A nanobody against glutaredoxin

The site on glutaredoxin posed a problem of fitting nonpolar surfaces together. It offered helical faces of valine, alanine, leucine and methionine, an adjoining stretch of loop, and a few charged side chains. A binder had to cover the greasy parts without leaving polar groups buried and unpaired. All structures and binding effects here were model predictions, and none should be taken as an experimental finding.

Target sequence: MKQALVYSNGSQECERAKMVLEACGQEVREFLLGADFSDRQFRAEFGSEAEYPQVAIGLNHRGTLKETLKFMSDTGMFV

Starting nanobody: DVQLQASGGGSVQAGGSLRLSCVASQNISDMFLIGWYRQVPGSQRERVALIADDYPFYAGSVEGRFTISRDNAKNSIYLQMNNLKPEDSAVYYCRATGSGSYWGQGTQVTVSS

Here is the predicted structure of the unmutated complex.
Amino acid sequence: MKQALVYSNGSQECERAKMVLEACGQEVREFLLGADFSDRQFRAEFGSEAEYPQVAIGLNHRGTLKETLKFMSDTGMFV
Amino acid sequence: DVQLQASGGGSVQAGGSLRLSCVASQNISDMFLIGWYRQVPGSQRERVALIADDYPFYAGSVEGRFTISRDNAKNSIYLQMNNLKPEDSAVYYCRATGSGSYWGQGTQVTVSS
Repeated sequence: MKQALVYSNGSQECERAKMVLEACGQEVREFLLGADFSDRQFRAEFGSEAEYPQVAIGLNHRGTLKETLKFMSDTGMFV
Repeated sequence: DVQLQASGGGSVQAGGSLRLSCVASQNISDMFLIGWYRQVPGSQRERVALIADDYPFYAGSVEGRFTISRDNAKNSIYLQMNNLKPEDSAVYYCRATGSGSYWGQGTQVTVSS
């Protein structure tokens, strides 16, 4: 069973990422900055200049909201 | 708060076309997620087409035949339906989601073979 993972700082962009993933039929697991991970861990995983949110689908990192939308659109990910 | 008025439904022969319109009572340019759903009596409402930001998404059953669009200047959401099939018969509902989520009243589409 695949999940979409959202690394979130609680911003509007993070909420929109969850919203679109759910609307396209993905099961979403949200990780919250401070509660589930630190900024240092985030930067170690995604890079020093990474922006919120970061999204992974299954075992594959997809990136920011915009990058994820493009991937989903290009692959027809709509269940 | 925001009211959505759906129109454009009707009866058409299989293979025909219809264009659904959905007009909002106020500006919808800030609505991140917009779309069309459909429902046959006795069944759950199903997703047909969505626009998230500028990216459209389509159910597999309608891809290549239906086109969703929006015109922010007219506060409108559209669904162009081509090559219609009897299984496309349903009540079609528009939806717009931003800070809140709003539904249109529905418009009936009936496709006869």

Residues were numbered sequentially along each chain, not by an antibody scheme. In the starting model, the binder's CDR2 and framework Arg47 made much of the contact, with help from CDR1 and from Thr97 in CDR3. Each mutant carried one change to the binder and was compared with the parent, the best design up to that point.

1. Asp30Leu replaced a CDR1 aspartate that only grazed target Arg16. For this binder, the change was predicted to be about binding-neutral, and the parent stayed. Leucine found no lasting contact, and the packing elsewhere altered a little. The position probably lay too far out for either side chain to matter much.

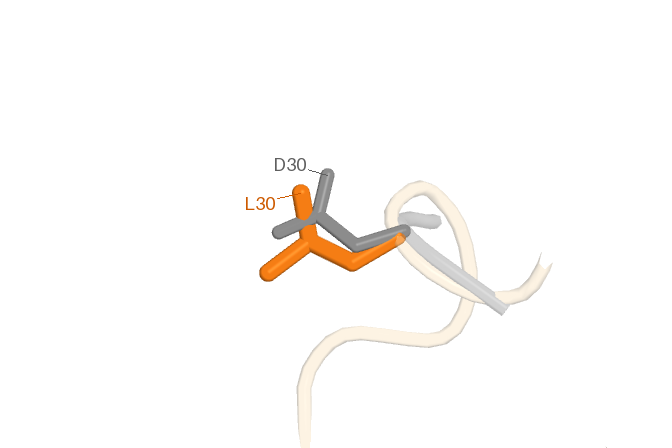
Asp30Leu, with the old side chain in gray and the new in orange; target residues, blue in the close-ups, are too distant to appear here. Dashes in these pictures mark polar contacts in a single prediction; the text counts only contacts that most of the models share.

2. Phe57Ala removed a CDR2 ring that lay against target Cys24, Leu69, Met72, Ser73 and Phe78. The mutant was predicted to engage the target far less strongly than the parent did. The model could not place it reliably. Uncovering this largely nonpolar patch may have contributed, but there were no new contacts against which to check that idea.

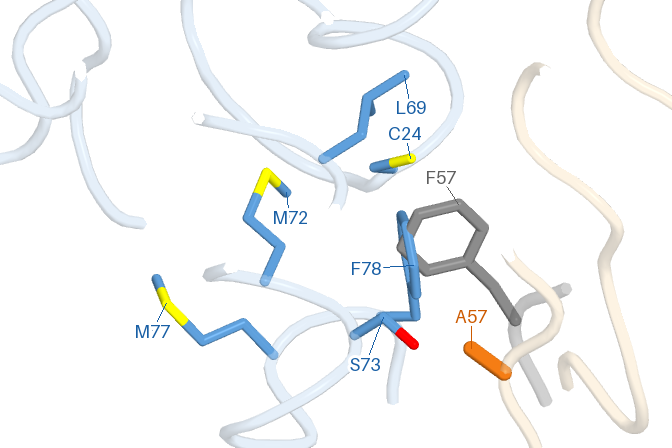
Phe57Ala beside target Cys24, Leu69, Met72 and Phe78.

3. Phe57Val put a short, branched side chain in place of the same ring. With the parent as the baseline, it sharply lowered predicted affinity. Again no dependable arrangement emerged, so a nonpolar side chain was apparently not enough in itself.

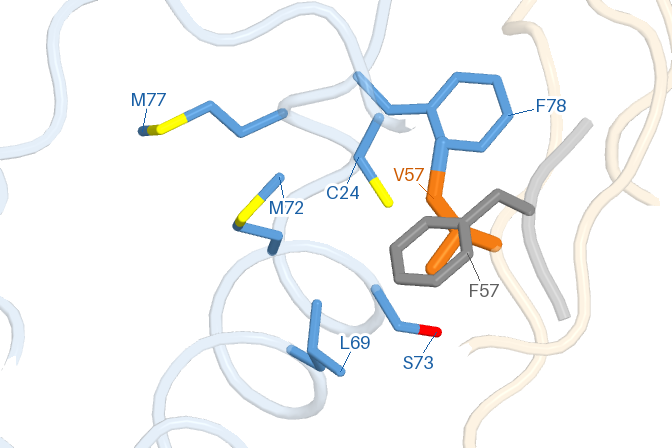
Phe57Val with target Cys24, Leu69, Met72 and Phe78.

4. Leu50Tyr changed a CDR2 leucine that rested on target Ala23 and Phe78. Within the binder, this change decreased modelled affinity. The mutant's placement was uncertain. A rigid, hydroxyl-bearing ring may have fitted poorly into a space shaped around leucine.

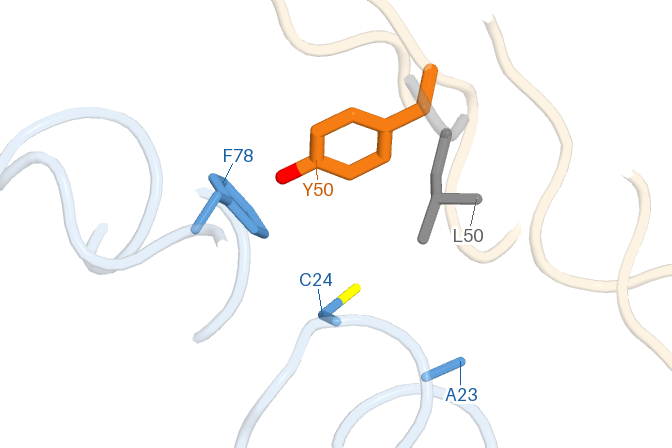
Leu50Tyr near target Ala23, Cys24 and Phe78.

5. Phe57Ser set a small polar residue where the ring had met the patch around target Leu69 and Phe78. The model flagged it as possibly making no difference to affinity, and the parent was retained. Serine kept only the contact with target Phe78. However, binder Pro56 gained a backbone hydrogen bond to target Ser73, and binder Phe32 and Arg47 reached target Val20 and Cys24, respectively. These adjustments may have compensated, although the contacts did not explain why serine managed what alanine and valine had not.

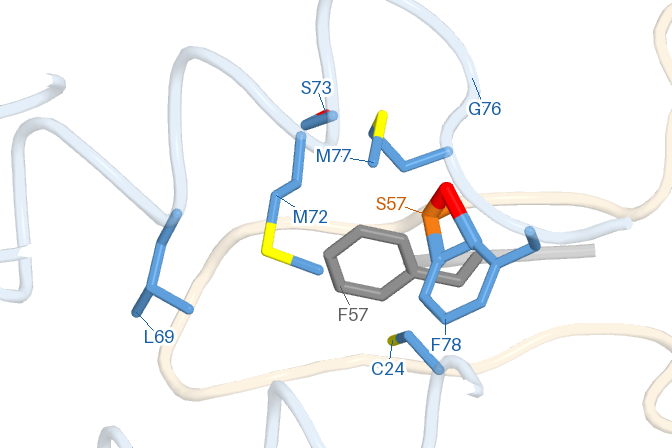
Phe57Ser among target Cys24, Leu69, Ser73 and Phe78.

6. Ala52Leu enlarged a CDR2 residue whose methyl group touched target Val20. For this binder, the change was predicted to hinder binding. No trustworthy complex was obtained. Where a methyl already reached the target, there may have been little room for more.

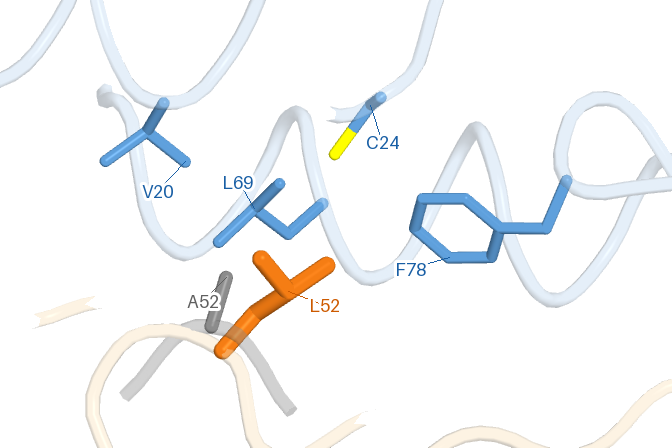
Ala52Leu facing target Val20, Cys24 and Leu69.

7. Phe32Trp widened a CDR1 ring that contacted target Arg16, Leu65 and Leu69. In the model, this mutant engaged the target less strongly than the parent did. Its orientation was left unresolved. The indole was plausibly too bulky to settle against these helices.

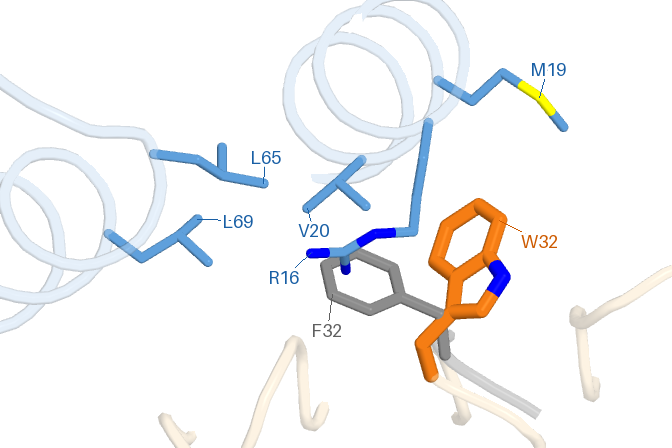
Phe32Trp beside target Arg16, Val20, Leu65 and Leu69.

8. Tyr55Pro replaced a CDR2 tyrosine lying along target Leu69, Lys70 and Ser73. Relative to the parent, it lowered computed affinity. The model settled on no clear binding geometry. Proline lacked the broad ring that had covered this helix, and it may also have constrained the binder's loop.

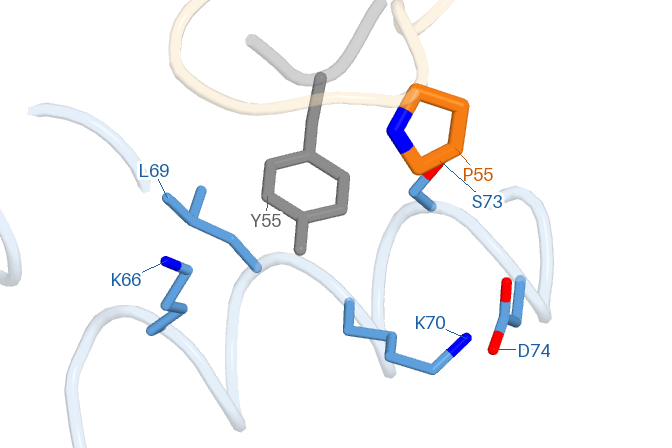
Tyr55Pro laid onto the parent's pose, near target Leu69, Lys70 and Ser73.

9. Phe57Tyr added a hydroxyl to the ring that contacted target Cys24, Leu69, Met72, Ser73 and Phe78. This change greatly decreased the binder's predicted affinity. The complex could not be modelled with confidence. A hydroxyl at the ring's tip may have been crowded or left without a partner, a problem that the much shorter serine could have escaped.

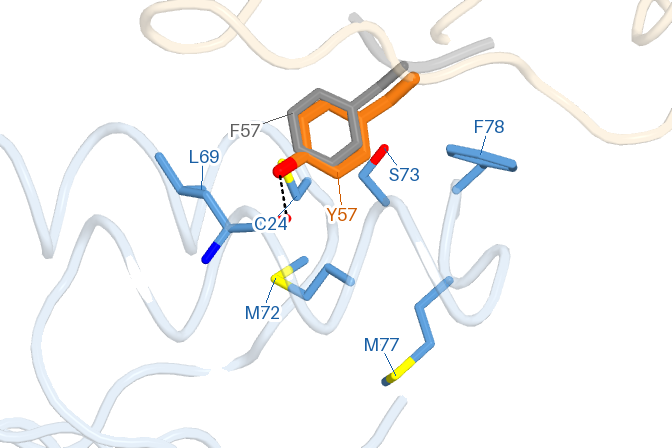
Phe57Tyr with target Cys24, Leu69, Met72 and Phe78.

10. Leu50Trp brought the largest side chain to the position that met target Ala23 and Phe78. The model flagged a large possible loss of affinity. It offered no reliable docking, and the likeliest reading was that the indole, like tyrosine, did not match the available space.

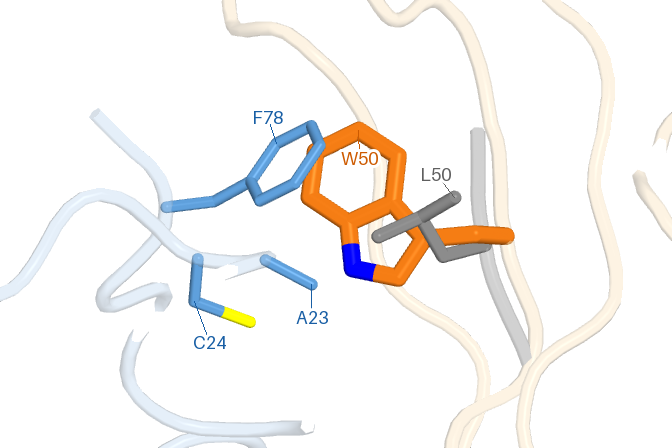
Leu50Trp laid onto the parent's pose, by target Ala23, Cys24 and Phe78.

11. Ala59Tyr extended a CDR2 alanine that touched target Phe78. For this binder, the change was predicted to help binding, and the mutant became the parent. Tyrosine lay against target Cys24 and Val79 and hydrogen-bonded to the Cys24 backbone. Binder Phe32 moved its contacts from target Leu65 toward Met19 and Val20, while binder Arg47 gave up some packing. The gain probably came from a side chain that could both cover nonpolar surface and pair with a backbone group at the helix end.

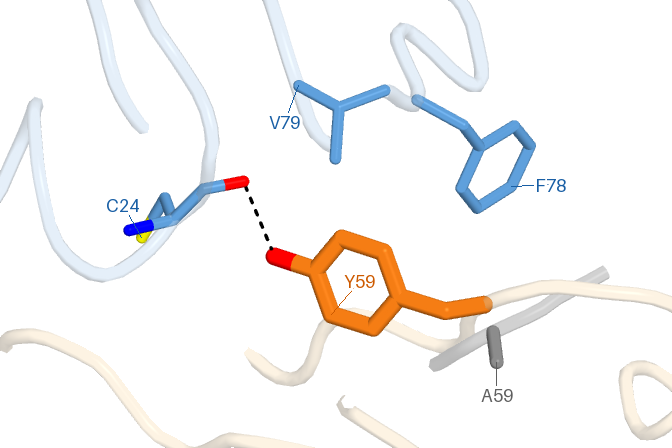
Ala59Tyr near target Cys24, Phe78 and Val79.

12. Tyr59Gln exchanged that tyrosine, which contacted target Cys24 and Val79, for a flexible amide. The mutant was expected to engage the target less strongly than the parent did. Glutamine touched only target Phe78 and made no hydrogen bond to Cys24, while binder Phe32 slipped back toward target Leu65. Hydrogen-bonding ability alone seemed insufficient without the ring's reach and rigidity.

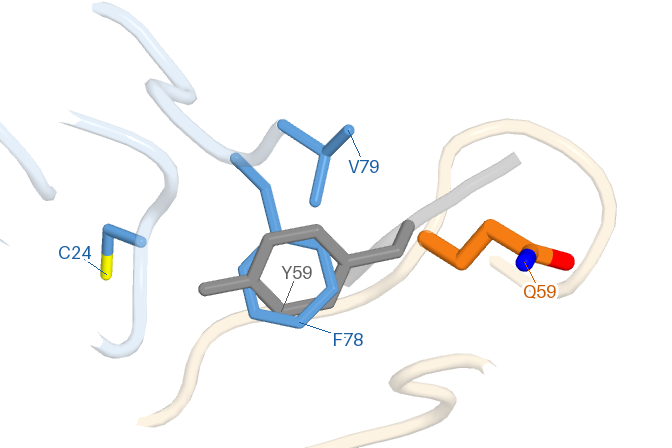
Tyr59Gln beside target Cys24, Phe78 and Val79.

13. Tyr55Lys placed a positive charge where the ring had covered target Leu69, Lys70 and Ser73. Against the parent, it lowered predicted affinity by a wide margin. No well-defined complex resulted. Loss of the ring's flat surface was a likely cause, perhaps compounded by repulsion from target Lys66 and Lys70.

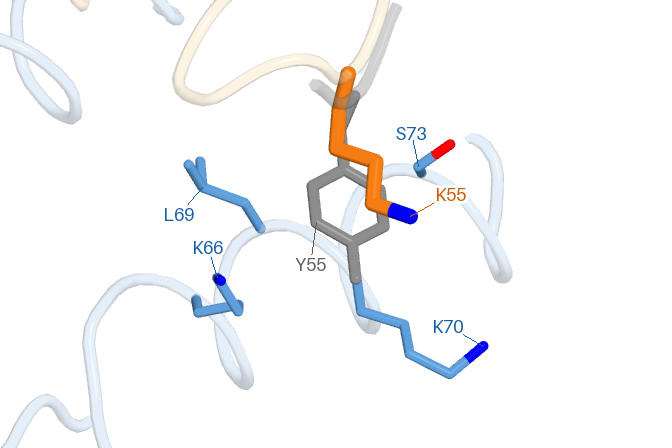
Tyr55Lys with target Lys66, Leu69, Lys70 and Ser73.

14. Tyr55Glu put the opposite charge in place of the ring on target Leu69, Lys70 and Ser73. The change strongly decreased the binder's computed affinity. Its position on the target was again uncertain. Glutamate might in principle have paired with the nearby lysines, so the poor showing of both charges suggested that packing mattered more here.

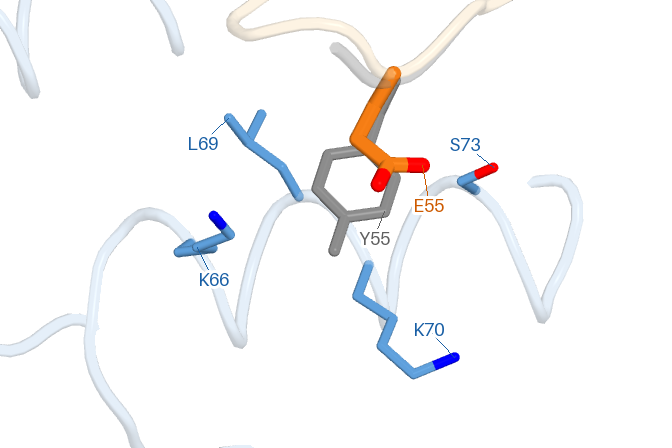
Tyr55Glu laid onto the parent's pose, near target Lys66, Leu69 and Lys70.

15. Leu50Met substituted an unbranched chain for a leucine that, in this parent, contacted target Cys24. The model flagged a possible steep fall in affinity. It could not dock the mutant convincingly. Since methionine is close to leucine in size, bulk could not explain every loss here, and leucine's branched shape may have been what counted.

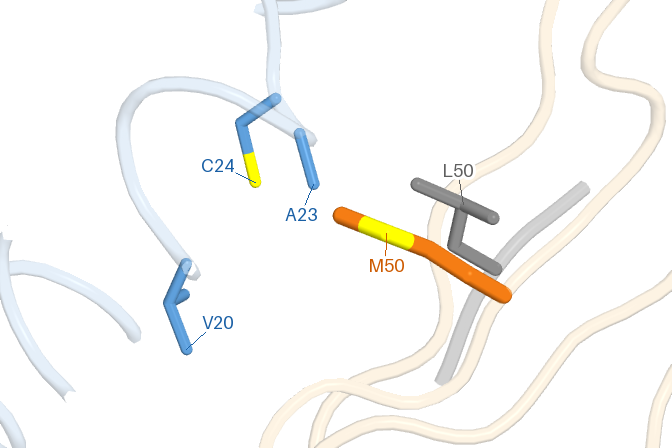
Leu50Met facing target Val20, Ala23 and Cys24.

16. Asp53Ile replaced a CDR2 aspartate that just brushed target Leu69. For this binder, it was predicted to leave binding about the same, and it was not carried forward. Isoleucine reached target Arg16, Val20, Leu65 and Leu69, but the nanobody bound in a different pose. The added packing may simply have offset whatever the rearrangement cost.

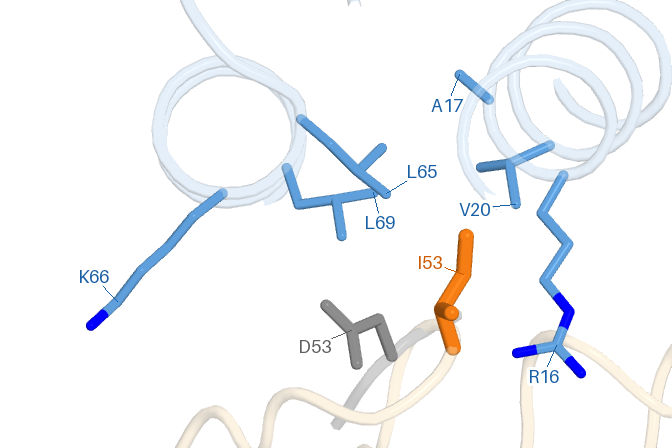
Asp53Ile among target Arg16, Val20, Leu65 and Leu69.

17. Phe32Leu shortened the CDR1 side chain that now lay on target Arg16, Met19 and Val20. The mutant was predicted to engage the target more strongly than the parent did, and it took the parent's place. Leucine kept the same partners while the nanobody shifted. Binder Tyr37 and Arg47 gained hydrogen bonds to the backbone of target Val79 and Phe78, respectively, although binder Tyr55 and Leu50 lost some packing. Together with the tryptophan result, this suggested that less bulk here let the whole binder seat better.

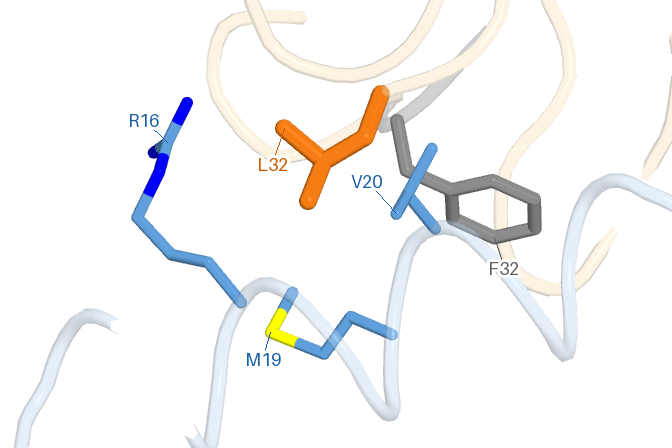
Phe32Leu by target Arg16, Met19 and Val20, with the old binder laid onto the new pose.

18. Leu33Val trimmed the neighboring CDR1 residue, which touched target Ala23 and Cys24. With the parent as the baseline, it raised predicted affinity, and the change was kept. Valine sat on target Val20 and Ala23 as the pose shifted again. The hydrogen bonds just gained were lost, and binder Arg47 instead bonded to the backbone of target Glu22 and Ala23. The shorter side chain may have let that arginine reach the helix end, where exposed carbonyls suit a positively charged donor.

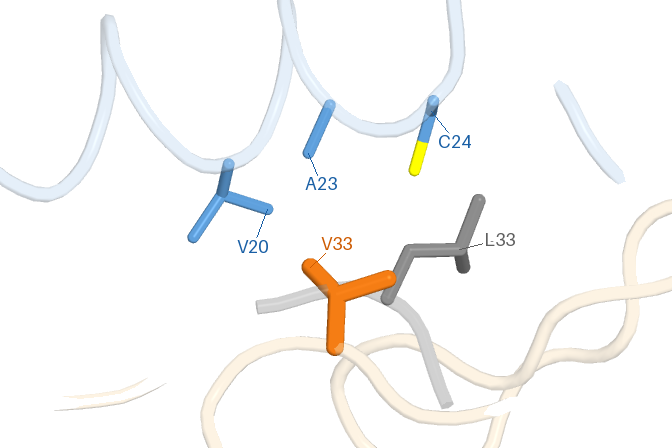
Leu33Val beside target Val20, Ala23 and Cys24.

19. Tyr55Ile put an aliphatic residue in place of the ring, which by then lay along target Lys66, Leu69 and Lys70. Within the binder, this change greatly decreased predicted affinity. Isoleucine still touched target Leu69 and Lys70 but missed Lys66. A compact nonpolar group apparently could not replace a long, flat ring lying across leucine and the hydrocarbon stems of the lysines.

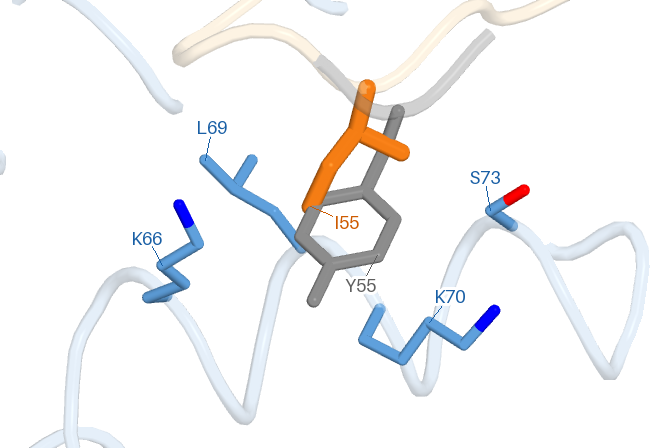
Tyr55Ile with target Lys66, Leu69, Lys70 and Ser73.

The best design was mutant 18, carrying Phe32Leu + Leu33Val + Ala59Tyr. It was predicted to bind far better than the starting nanobody, and its interface was modelled with confidence.

Final sequence: DVQLQASGGGSVQAGGSLRLSCVASQNISDMLVIGWYRQVPGSQRERVALIADDYPFYYGSVEGRFTISRDNAKNSIYLQMNNLKPEDSAVYYCRATGSGSYWGQGTQVTVSS

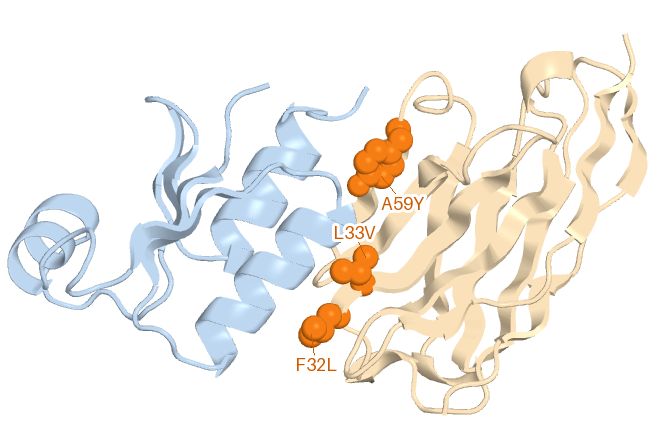
The final complex, with the target in pale blue, the binder in pale orange and the side chains that differ from the start as orange spheres.

The predictions favored three aromatic residues in the binder's CDR2. Tyr55 lay along target Lys66, Leu69 and Lys70, and Phe57 covered target Cys24, Leu69, Met72, Ser73 and Phe78. Tyr59 met target Cys24 and Phe78 and hydrogen-bonded to the Cys24 backbone. In CDR1 they favored modest aliphatic side chains, Leu32 and Val33, against the target helix bearing Val20 and Ala23. The target's backbone offered further anchors, at Glu22 and Ala23 for binder Arg47 and at Phe78 for binder Gly60, although neither binder position was varied.

The predictions argued against enlarging binder positions 32 and 52, putting proline, isoleucine or a charge at 55, or putting glutamine at 59. Binder Leu50 outperformed every replacement tried, even though it had no steady target contact in the final model. At binder position 57, alanine, valine and tyrosine were strongly disfavored, with serine a tolerated exception. Added hydrophobicity at binder positions 30 and 53 brought no predicted gain, so the site appeared to reward a close fit more than extra nonpolar surface.